Client: The target is a ChrR-like cupin domain-containing protein from Brevibacillus: MPGTYFKLLFCDLVSGNFTLLLKVDPNIKAAIHWHLHNTEAYIIEGGFYYEDGDDKGYAGYYTCESAGAIHEPFTAPEGVTMLAISHGPIGGYTDDGQLALMADARLHYLMARENGAVEFTTLVDYTHGSL

The starting minibinder is: SRDKVLILIWVVGSVLAAEGFSPRVTRALVQKLYDFLNNSPESDDVEDVIQEALDISRQFLREQGVSEKDVEEIIETVQETHEKVLKTNVTKNQ

The two are predicted to dock like this:
Amino acid sequence: MPGTYFKLLFCDLVSGNFTLLLKVDPNIKAAIHWHLHNTEAYIIEGGFYYEDGDDKGYAGYYTCESAGAIHEPFTAPEGVTMLAISHGPIGGYTDDGQLALMADARLHYLMARENGAVEFTTLVDYTHGSL
Amino acid sequence: SRDKVLILIWVVGSVLAAEGFSPRVTRALVQKLYDFLNNSPESDDVEDVIQEALDISRQFLREQGVSEKDVEEIIETVQETHEKVLKTNVTKNQ
């Protein structure tokens, strides 16, 4: 995802929970997301808006994307940095709006490992080789 | 690295599920791709392994009775999704 960056802080392959430090560049229309479970976020810097609404998140705010929510947020002119706690998979869509990816905890770990970025990730893995 | 192929296999499974393939059919292809990867020498060029995995997926879909047009659309979606995932910037914890 161009203009989107994450650090994988915590990854639990047993529960499916994972925690990201998420950063998105200024003025980015994020891909549509389907949250199969709640995703909680605390905004550290900047903010984002939802296209259909006036509600937004700015530094110091807590937000929660309920299970089943599909939103297309826009980042503020200063971008956004947030601590995101996902309680399950997030759906990813193609540019033409087709659901194509269920991004779960394991996928996030594989992405981080491919990028050499798992050295300090807290990993819960009682599956003994599912990676 | 071989993680690129593991990611591709996950993308294949996700795309098939989204296209409405049964869990049984989806797992069969995913298992076939894992078996292929496990039998591939680690010295193999990753891009060649990716292309072979896509070819295996094409043939599997044909065997399921999927039209050639739909096979190529599904594989194109897999390739596009895989590339987008690989372009996501992941940074180390500090």
């Amino acid at each position: 995802m161009p203009g989107t960056y994450f650090k994988l802080l915590f990854c639990d392959l047993v529960s499916g929970n994972f925690t990201l430090l998420l950063k998105v560049d200024p003025n980015i229309k994020a891909a549509i997301h389907w949250h199969l479970h709640n995703t909680e976020a605390y905004i550290i810097e900047g903010g984002f808006y939802y296209e259909d609404g006036d509600d937004k998140g700015y530094a110091g705010y807590y937000t929660c994307e309920s299970a089943g929510a599909i939103h297309e947020p826009f980042t503020a002119p200063e971008g956004v940095t947030m601590l995101a706690i996902s309680h399950g998979p997030i759906g990813g869509y193609t540019d033409d709006g087709q659901l194509a990816l269920m991004a779960d905890a394991r996928l996030h770990y594989l992405m981080a490992r491919e990028n050499g970025a798992v050295e300090f990730t807290t990993l819960v893995d009682y599956t003994h080789g599912s990676l | 690295s071989r993680d690129k192929v593991l990611i591709l296999i996950w993308v294949v499974g996700s795309v098939l599920a989204a296209e409405g393939f049964s869990p049984r059919v989806t797992r069969a292809l995913v298992q076939k791709l894992y078996d292929f990867l496990n039998n591939s020498p680690e010295s193999d060029d990753v891009e060649d392994v990716i292309q072979e995995a896509l070819d295996i997926s094409r043939q599997f879909l044909r065997e399921q009775g999927v039209s050639e047009k739909d096979v190529e659309e599904i594989i194109e979606t897999v390739q596009e999704t895989h590339e987008k995932v690989l372009k996501t910037n992941v940074t180390k914890n500090q």

Consultant: Every structure and outcome here is computed, not measured.

Client: Give me a call on K84Q with T88I: keep, cut, or indifferent?

Consultant: Cut; predicted binding worsens. In the starting design, our reference, binder Lys84 forms a salt bridge with target Asp95, while Thr88 hydrogen-bonds to the target's Met1 backbone and rests against Phe6 and Met111. Glutamine lacks the charge and isoleucine the hydroxyl. Either could matter, but the variant has no reliable placement to inspect.

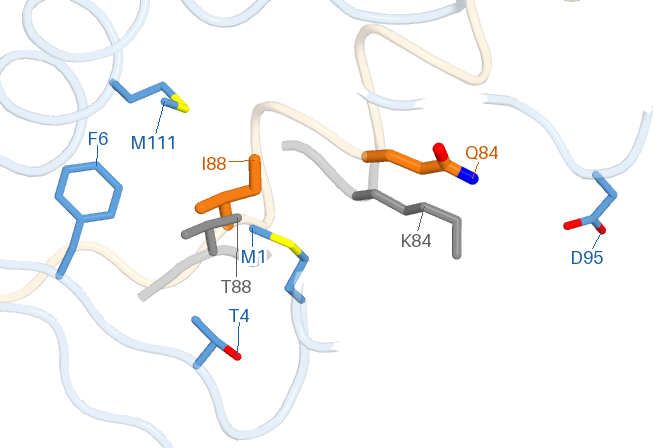
T88I and K84Q near target Met1, Phe6, Asp95 and Met111, with old side chains gray, new ones orange and target residues blue. Dashes in these pictures mark polar contacts in a single prediction; some don't hold up in repeat predictions, and the text doesn't count them.

Client: How do D3E, L6K and T81A alter the way the binder recognises the target?

Consultant: Predicted recognition is essentially unchanged, so the reference stays. In the binder's first helix, Glu3 preserves the salt bridge to target Arg113. Lys6 trades target Leu110 for Leu131 and brings positive charge near Arg113. In the fourth helix, Ala81 only grazes target Leu101. Gains and losses may cancel.

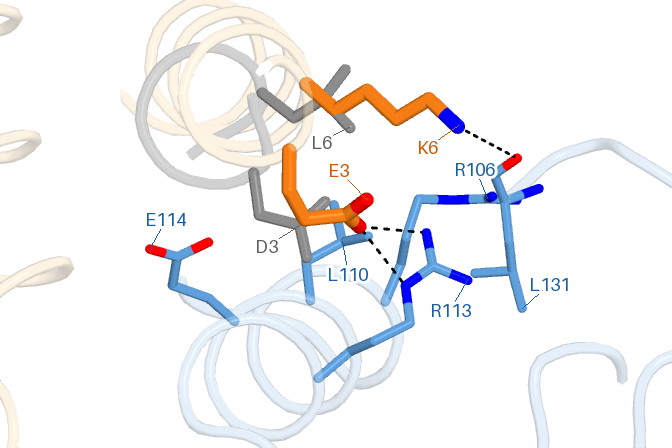
D3E and L6K with target Leu110, Arg113, Glu114 and Leu131.

Client: Is binding enhanced by the T81V and V90H variant?

Consultant: No, it is predicted to be diminished. In the reference, binder Thr81 meets target Leu101, and Val90, in the terminal loop, nestles among target Phe6, Met111, Ala112 and Asn115. Larger, polar histidine may suit that mostly nonpolar site poorly, but no dependable pose emerges and the mutations cannot be separated.

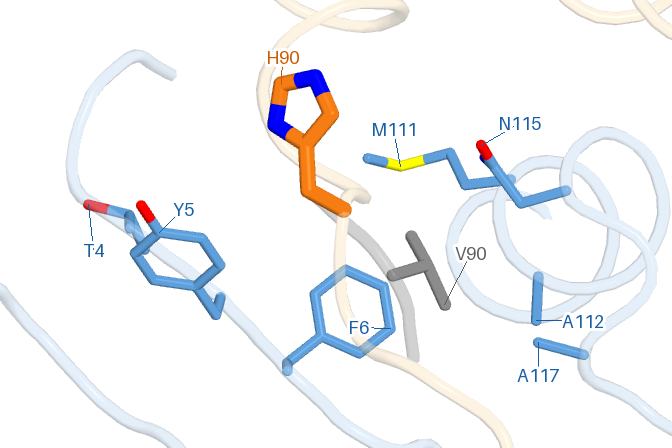
V90H overlaid on the earlier design's pose, near target Phe6, Met111, Ala112 and Asn115.

Client: Is the version with T88I alone a better binder than the reference?

Consultant: No, it is predicted to be poorer. Its position on the target is uncertain, but this mutation is evidently enough to hurt. I infer that binder Thr88's hydrogen bond to the target's Met1 backbone matters, since isoleucine's side chain cannot make it.

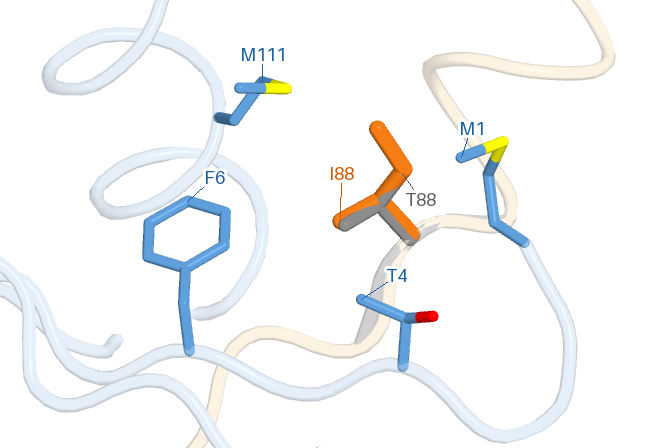
T88I with target Met1, Thr4, Phe6 and Met111.

Client: Does T88I with Q94R leave affinity intact?

Consultant: No, predicted affinity drops. The binder's last residue, Gln94, only brushes target Lys7, and arginine there fails to make up for replacing Thr88. Again the model cannot place the binder with confidence.

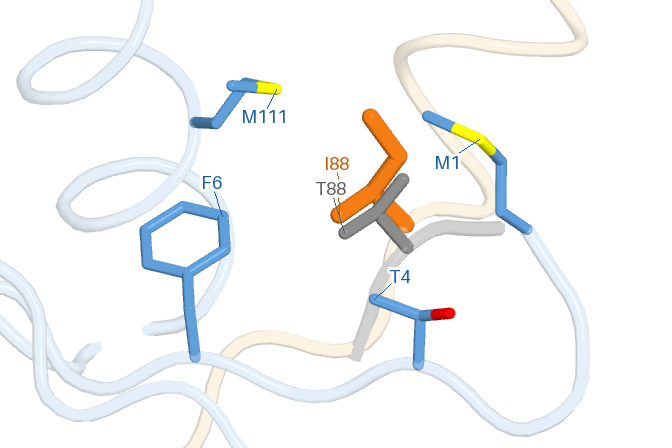
T88I beside target Met1, Phe6 and Met111.

Client: Is binding lower or higher after W10H, K84Q and T88I?

Consultant: Higher, by prediction, and this becomes the reference. In the first helix, binder His10 keeps tryptophan's hydrogen bond to the target's Met102 backbone and its contact with Leu107, but leaves Asp104. Binder Gln84 loses the salt bridge and Ile88 the hydrogen bond, while Val85 gains target Leu101.

K84Q with T88I fared worse without W10H, so histidine makes the difference in this background. Perhaps the smaller ring fits more easily while still donating a hydrogen bond.

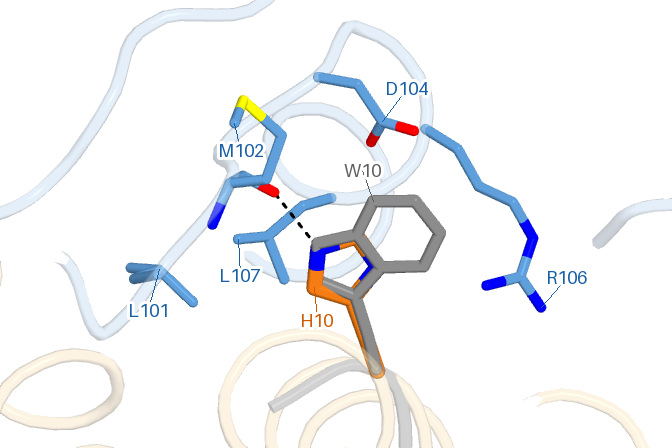
W10H with target Met102, Asp104 and Leu107.

Client: Keep, cut, or indifferent on L6I, K92E and Q94E?

Consultant: Cut; modelled binding worsens. Binder Ile6 still meets target Leu110, and Glu94 is peripheral. Glu92 gains hydrogen bonds to the target backbone from Val118 to Phe120, but sits near the similarly charged Glu119. Binder Ile7 also loses target Met111, and Asn93 its bond to the Leu8 backbone. Repulsion and these losses may outweigh the gains.

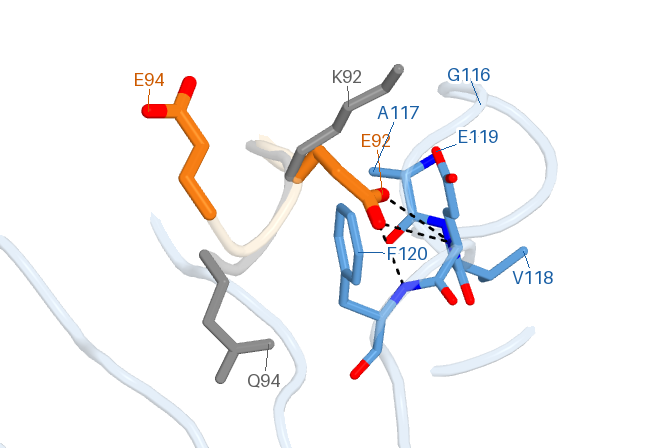
K92E and Q94E with the target stretch from Gly116 to Phe120.

Client: How does Q94N alter recognition?

Consultant: Predicted recognition is unchanged, and the mutation is left behind. Binder Gln94 skims target Phe120, and the shorter asparagine skims Phe120 and Lys7. Neither amide has much hold on the target.

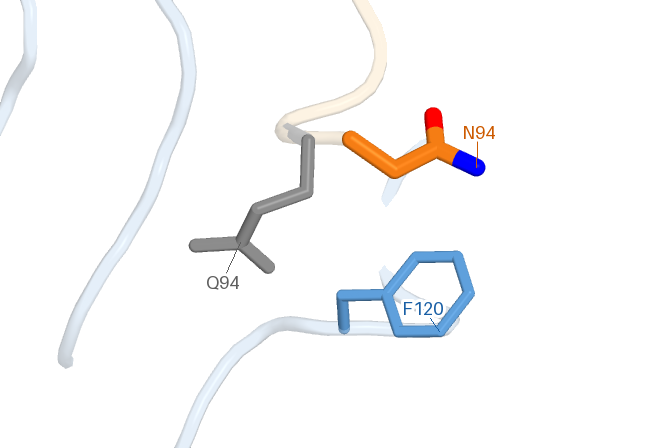
Q94N near target Phe120.

Client: Does T77S enhance binding?

Consultant: No, predicted binding is essentially unaltered, so Thr77 stays. This residue in the binder's fourth helix hardly reaches target Ala100. Serine, a methyl group smaller, has no lasting contact, but there was little to lose.

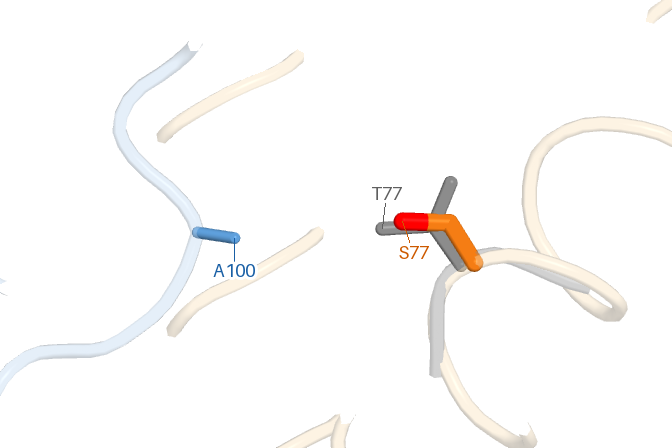
T77S near target Ala100.

Client: Does the variant with Q84R and T91V outperform the reference?

Consultant: No, they are predicted to be on par, and neither mutation is adopted. Binder Arg84 approaches target Asp95 without forming a salt bridge. Val91 adds target Tyr5 to its contact with Lys7 and retains the hydrogen bond to Phe6. That bond joins backbone to backbone, so it need not depend on threonine.

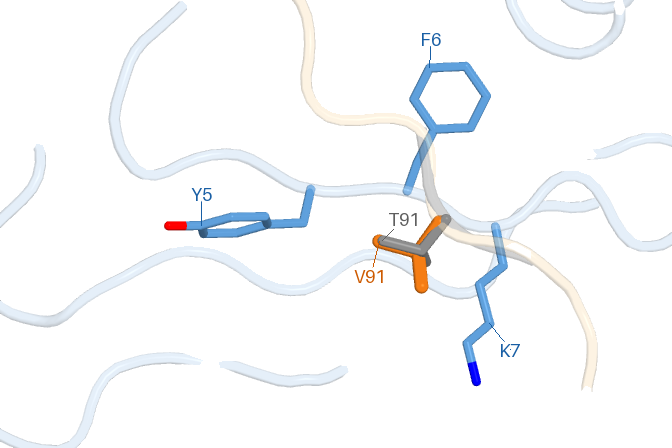
T91V with target Tyr5, Phe6 and Lys7.

Client: Does N89M leave affinity intact?

Consultant: Yes, predicted affinity is intact, and the reference stands. In the binder's loop, methionine gives up Asn89's hydrogen bond to the target's Thr4 backbone, but keeps the contact with Tyr5 and the backbone pairing with Phe6. Binder Gln84 gains a backbone bond to target Met1, which may compensate.

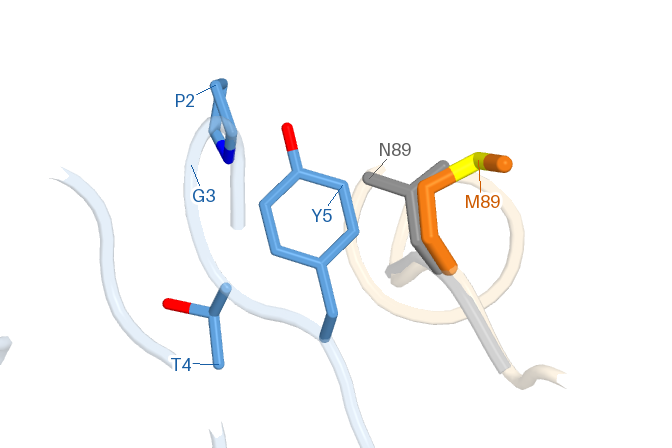
N89M with target Pro2, Gly3, Thr4 and Tyr5.

Client: Lower or higher binding after T81V and K87A?

Consultant: Higher in the prediction, and both are carried forward. Binder Val81 lies against target Leu101 as threonine did, with a methyl replacing the hydroxyl, which should suit a leucine neighbour. Position 87 scarcely reaches target Met1 either way, though alanine generally favors a helix. The contacts hardly change, so they cannot say which mutation helps.

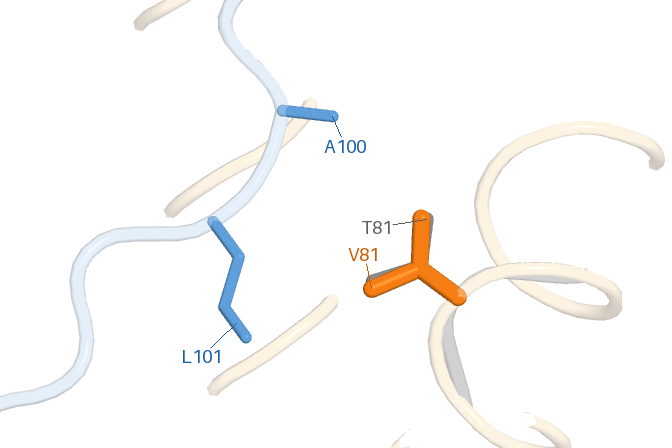
T81V with target Ala100 and Leu101.

Client: Your call on I88T: keep, cut, or indifferent?

Consultant: Keep; predicted binding improves, giving a new reference. Binder Ile88 made only nonpolar contact with target Met1, Phe6 and Met111. Threonine still rests on Phe6 and Met111 and restores the hydrogen bond to the Met1 backbone. This suggests the earlier gain came despite isoleucine, and that the site prefers a methyl paired with a hydroxyl.

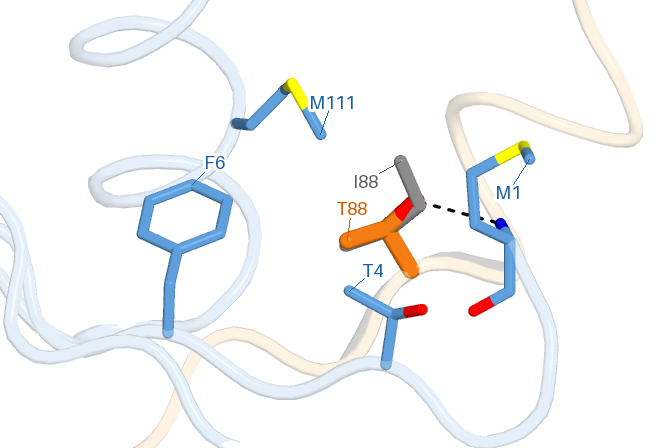
I88T with target Met1, Thr4, Phe6 and Met111.

Client: What do S14N and T91E do to recognition?

Consultant: Predicted recognition improves, and both join the reference. In the first helix, binder Asn14 keeps serine's contact with target Leu101 and its bond to the Met102 backbone, and now also leans against Met102. Glu91 retains the Phe6 backbone pairing and adds target Tyr5. Its charge could suit the neighbouring target Lys7, but no salt bridge appears. Either mutation may contribute.

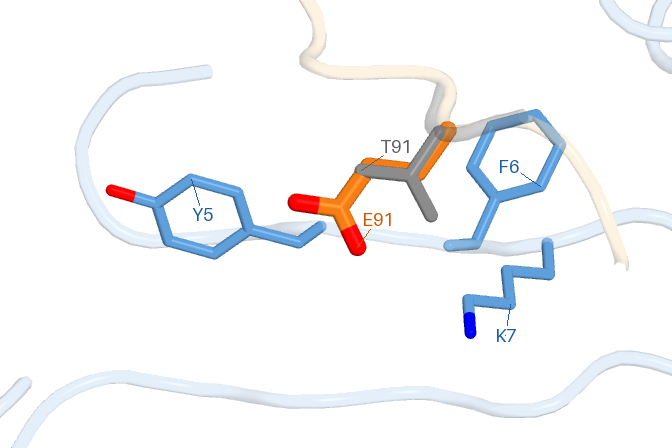
T91E with target Tyr5, Phe6 and Lys7.

Client: Is binding enhanced by S40T, V90H and Q94N?

Consultant: No, it is predicted to be greatly diminished. Binder positions 40 and 94 have no stable target contact before or after. His90 keeps valine's neighbours and even hydrogen-bonds to target His108, but binder Gln84 loses its bond to target Met1, and Asn93 trades contact with Leu9 for a bond to Leu8. I suspect the bulkier ring disturbs the loop's fit, though it is not tested alone.

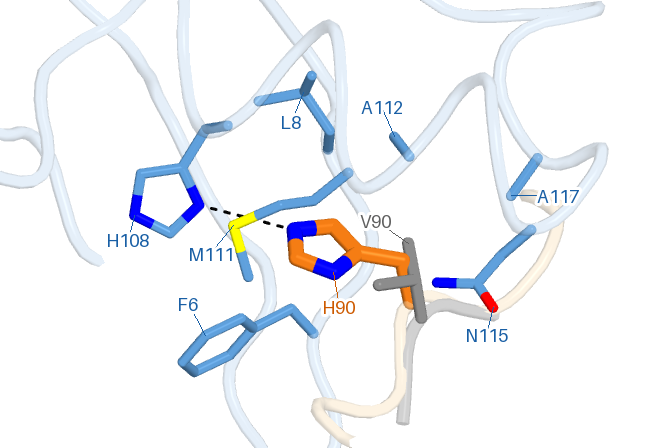
V90H among target Phe6, His108, Met111, Ala112 and Asn115.

Client: Is the N14S, T88I and E91I version a better binder than the reference?

Consultant: No, the prediction is poorer. Binder Ser14 keeps its hydrogen bond but no longer leans on target Met102, and Ile88 forfeits the bond to Met1. Ile91 retains glutamate's contacts. T88I is a likely contributor given its effect alone, and N14S may add to the cost.

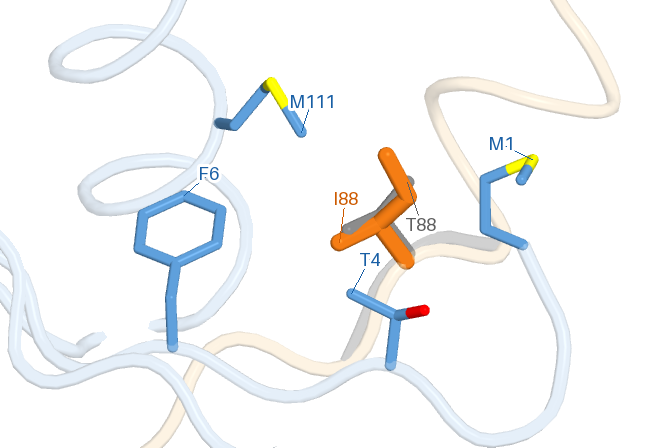
T88I near target Met1, Phe6 and Met111.

Client: Does affinity survive T88I with V90H?

Consultant: No, computed affinity drops. Binder Ile88 loses both the bond to target Met1 and the contact with Met111. His90 sits among valine's old neighbours, here without a bond to target His108. Every variant carrying His90 fares worse, although always alongside other mutations.

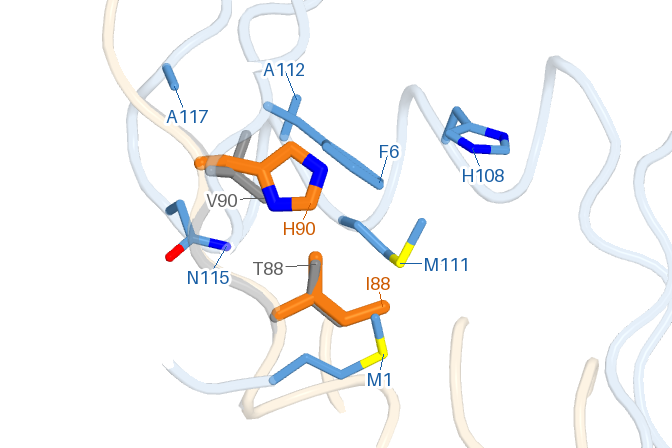
V90H and T88I with target Met1, Phe6, His108 and Met111.

Client: Is binding lower or higher after E91I and Q94N?

Consultant: Neither; it is predicted to be essentially the same, so the reference remains. Binder Ile91 holds the same contacts with target Tyr5, Phe6 and Lys7, and Asn94 just brushes Phe120. Glutamate's charge therefore looks dispensable, which points tentatively to Asn14 as the source of the S14N and T91E gain.

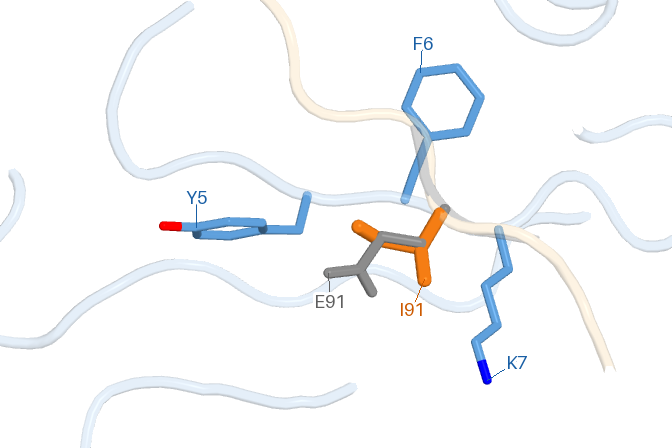
E91I with target Tyr5, Phe6 and Lys7.

Client: Which design comes out best overall?

Consultant: The one carrying W10H, S14N, T81V, K84Q, K87A and T91E, with Thr88 restored. It is predicted to bind far better than the start, with a confidently modelled interface: SRDKVLILIHVVGNVLAAEGFSPRVTRALVQKLYDFLNNSPESDDVEDVIQEALDISRQFLREQGVSEKDVEEIIETVQEVHEQVLATNVEKNQ

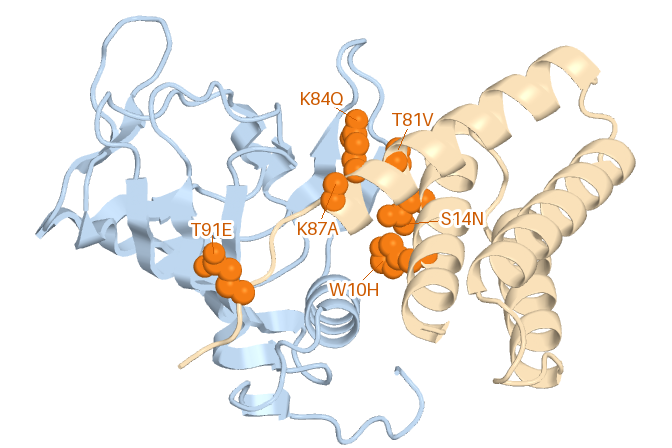
The final complex, with the target pale blue, the binder pale orange and side chains that differ from the start as orange spheres.

Client: What does this target want from a binder?

Consultant: The predictions favor a helix laid across the target's Leu101 to Glu114 region and a loop paired with its strand around Phe6. In the first helix, they favor compact hydrogen-bond donors facing the target's Met102 backbone: His10 and, less certainly, Asn14. Binder Leu6 and Ile7 cover the nonpolar patch of target Leu107, Leu110 and Met111, while Asp3 and Lys4 pair with target Arg113 and Glu114. From the second helix, Tyr34 hydrogen-bonds to target Arg106, and from the fourth, Val81 and Val85 meet Leu101. Several of these residues are never varied, so their importance is inferred from contacts.

In the binder's loop, the predictions favor Thr88, with its bond to target Met1, and small, nonpolar Val90. Positions 89 and 91 pair through their backbones and tolerate different side chains, while conservative changes at 77 and 94 matter little. They argue against isoleucine at 88 and, with less certainty, histidine at 90 or an acid at 92 beside target Glu119. Extra hydrogen bonds alone do not ensure better predicted binding.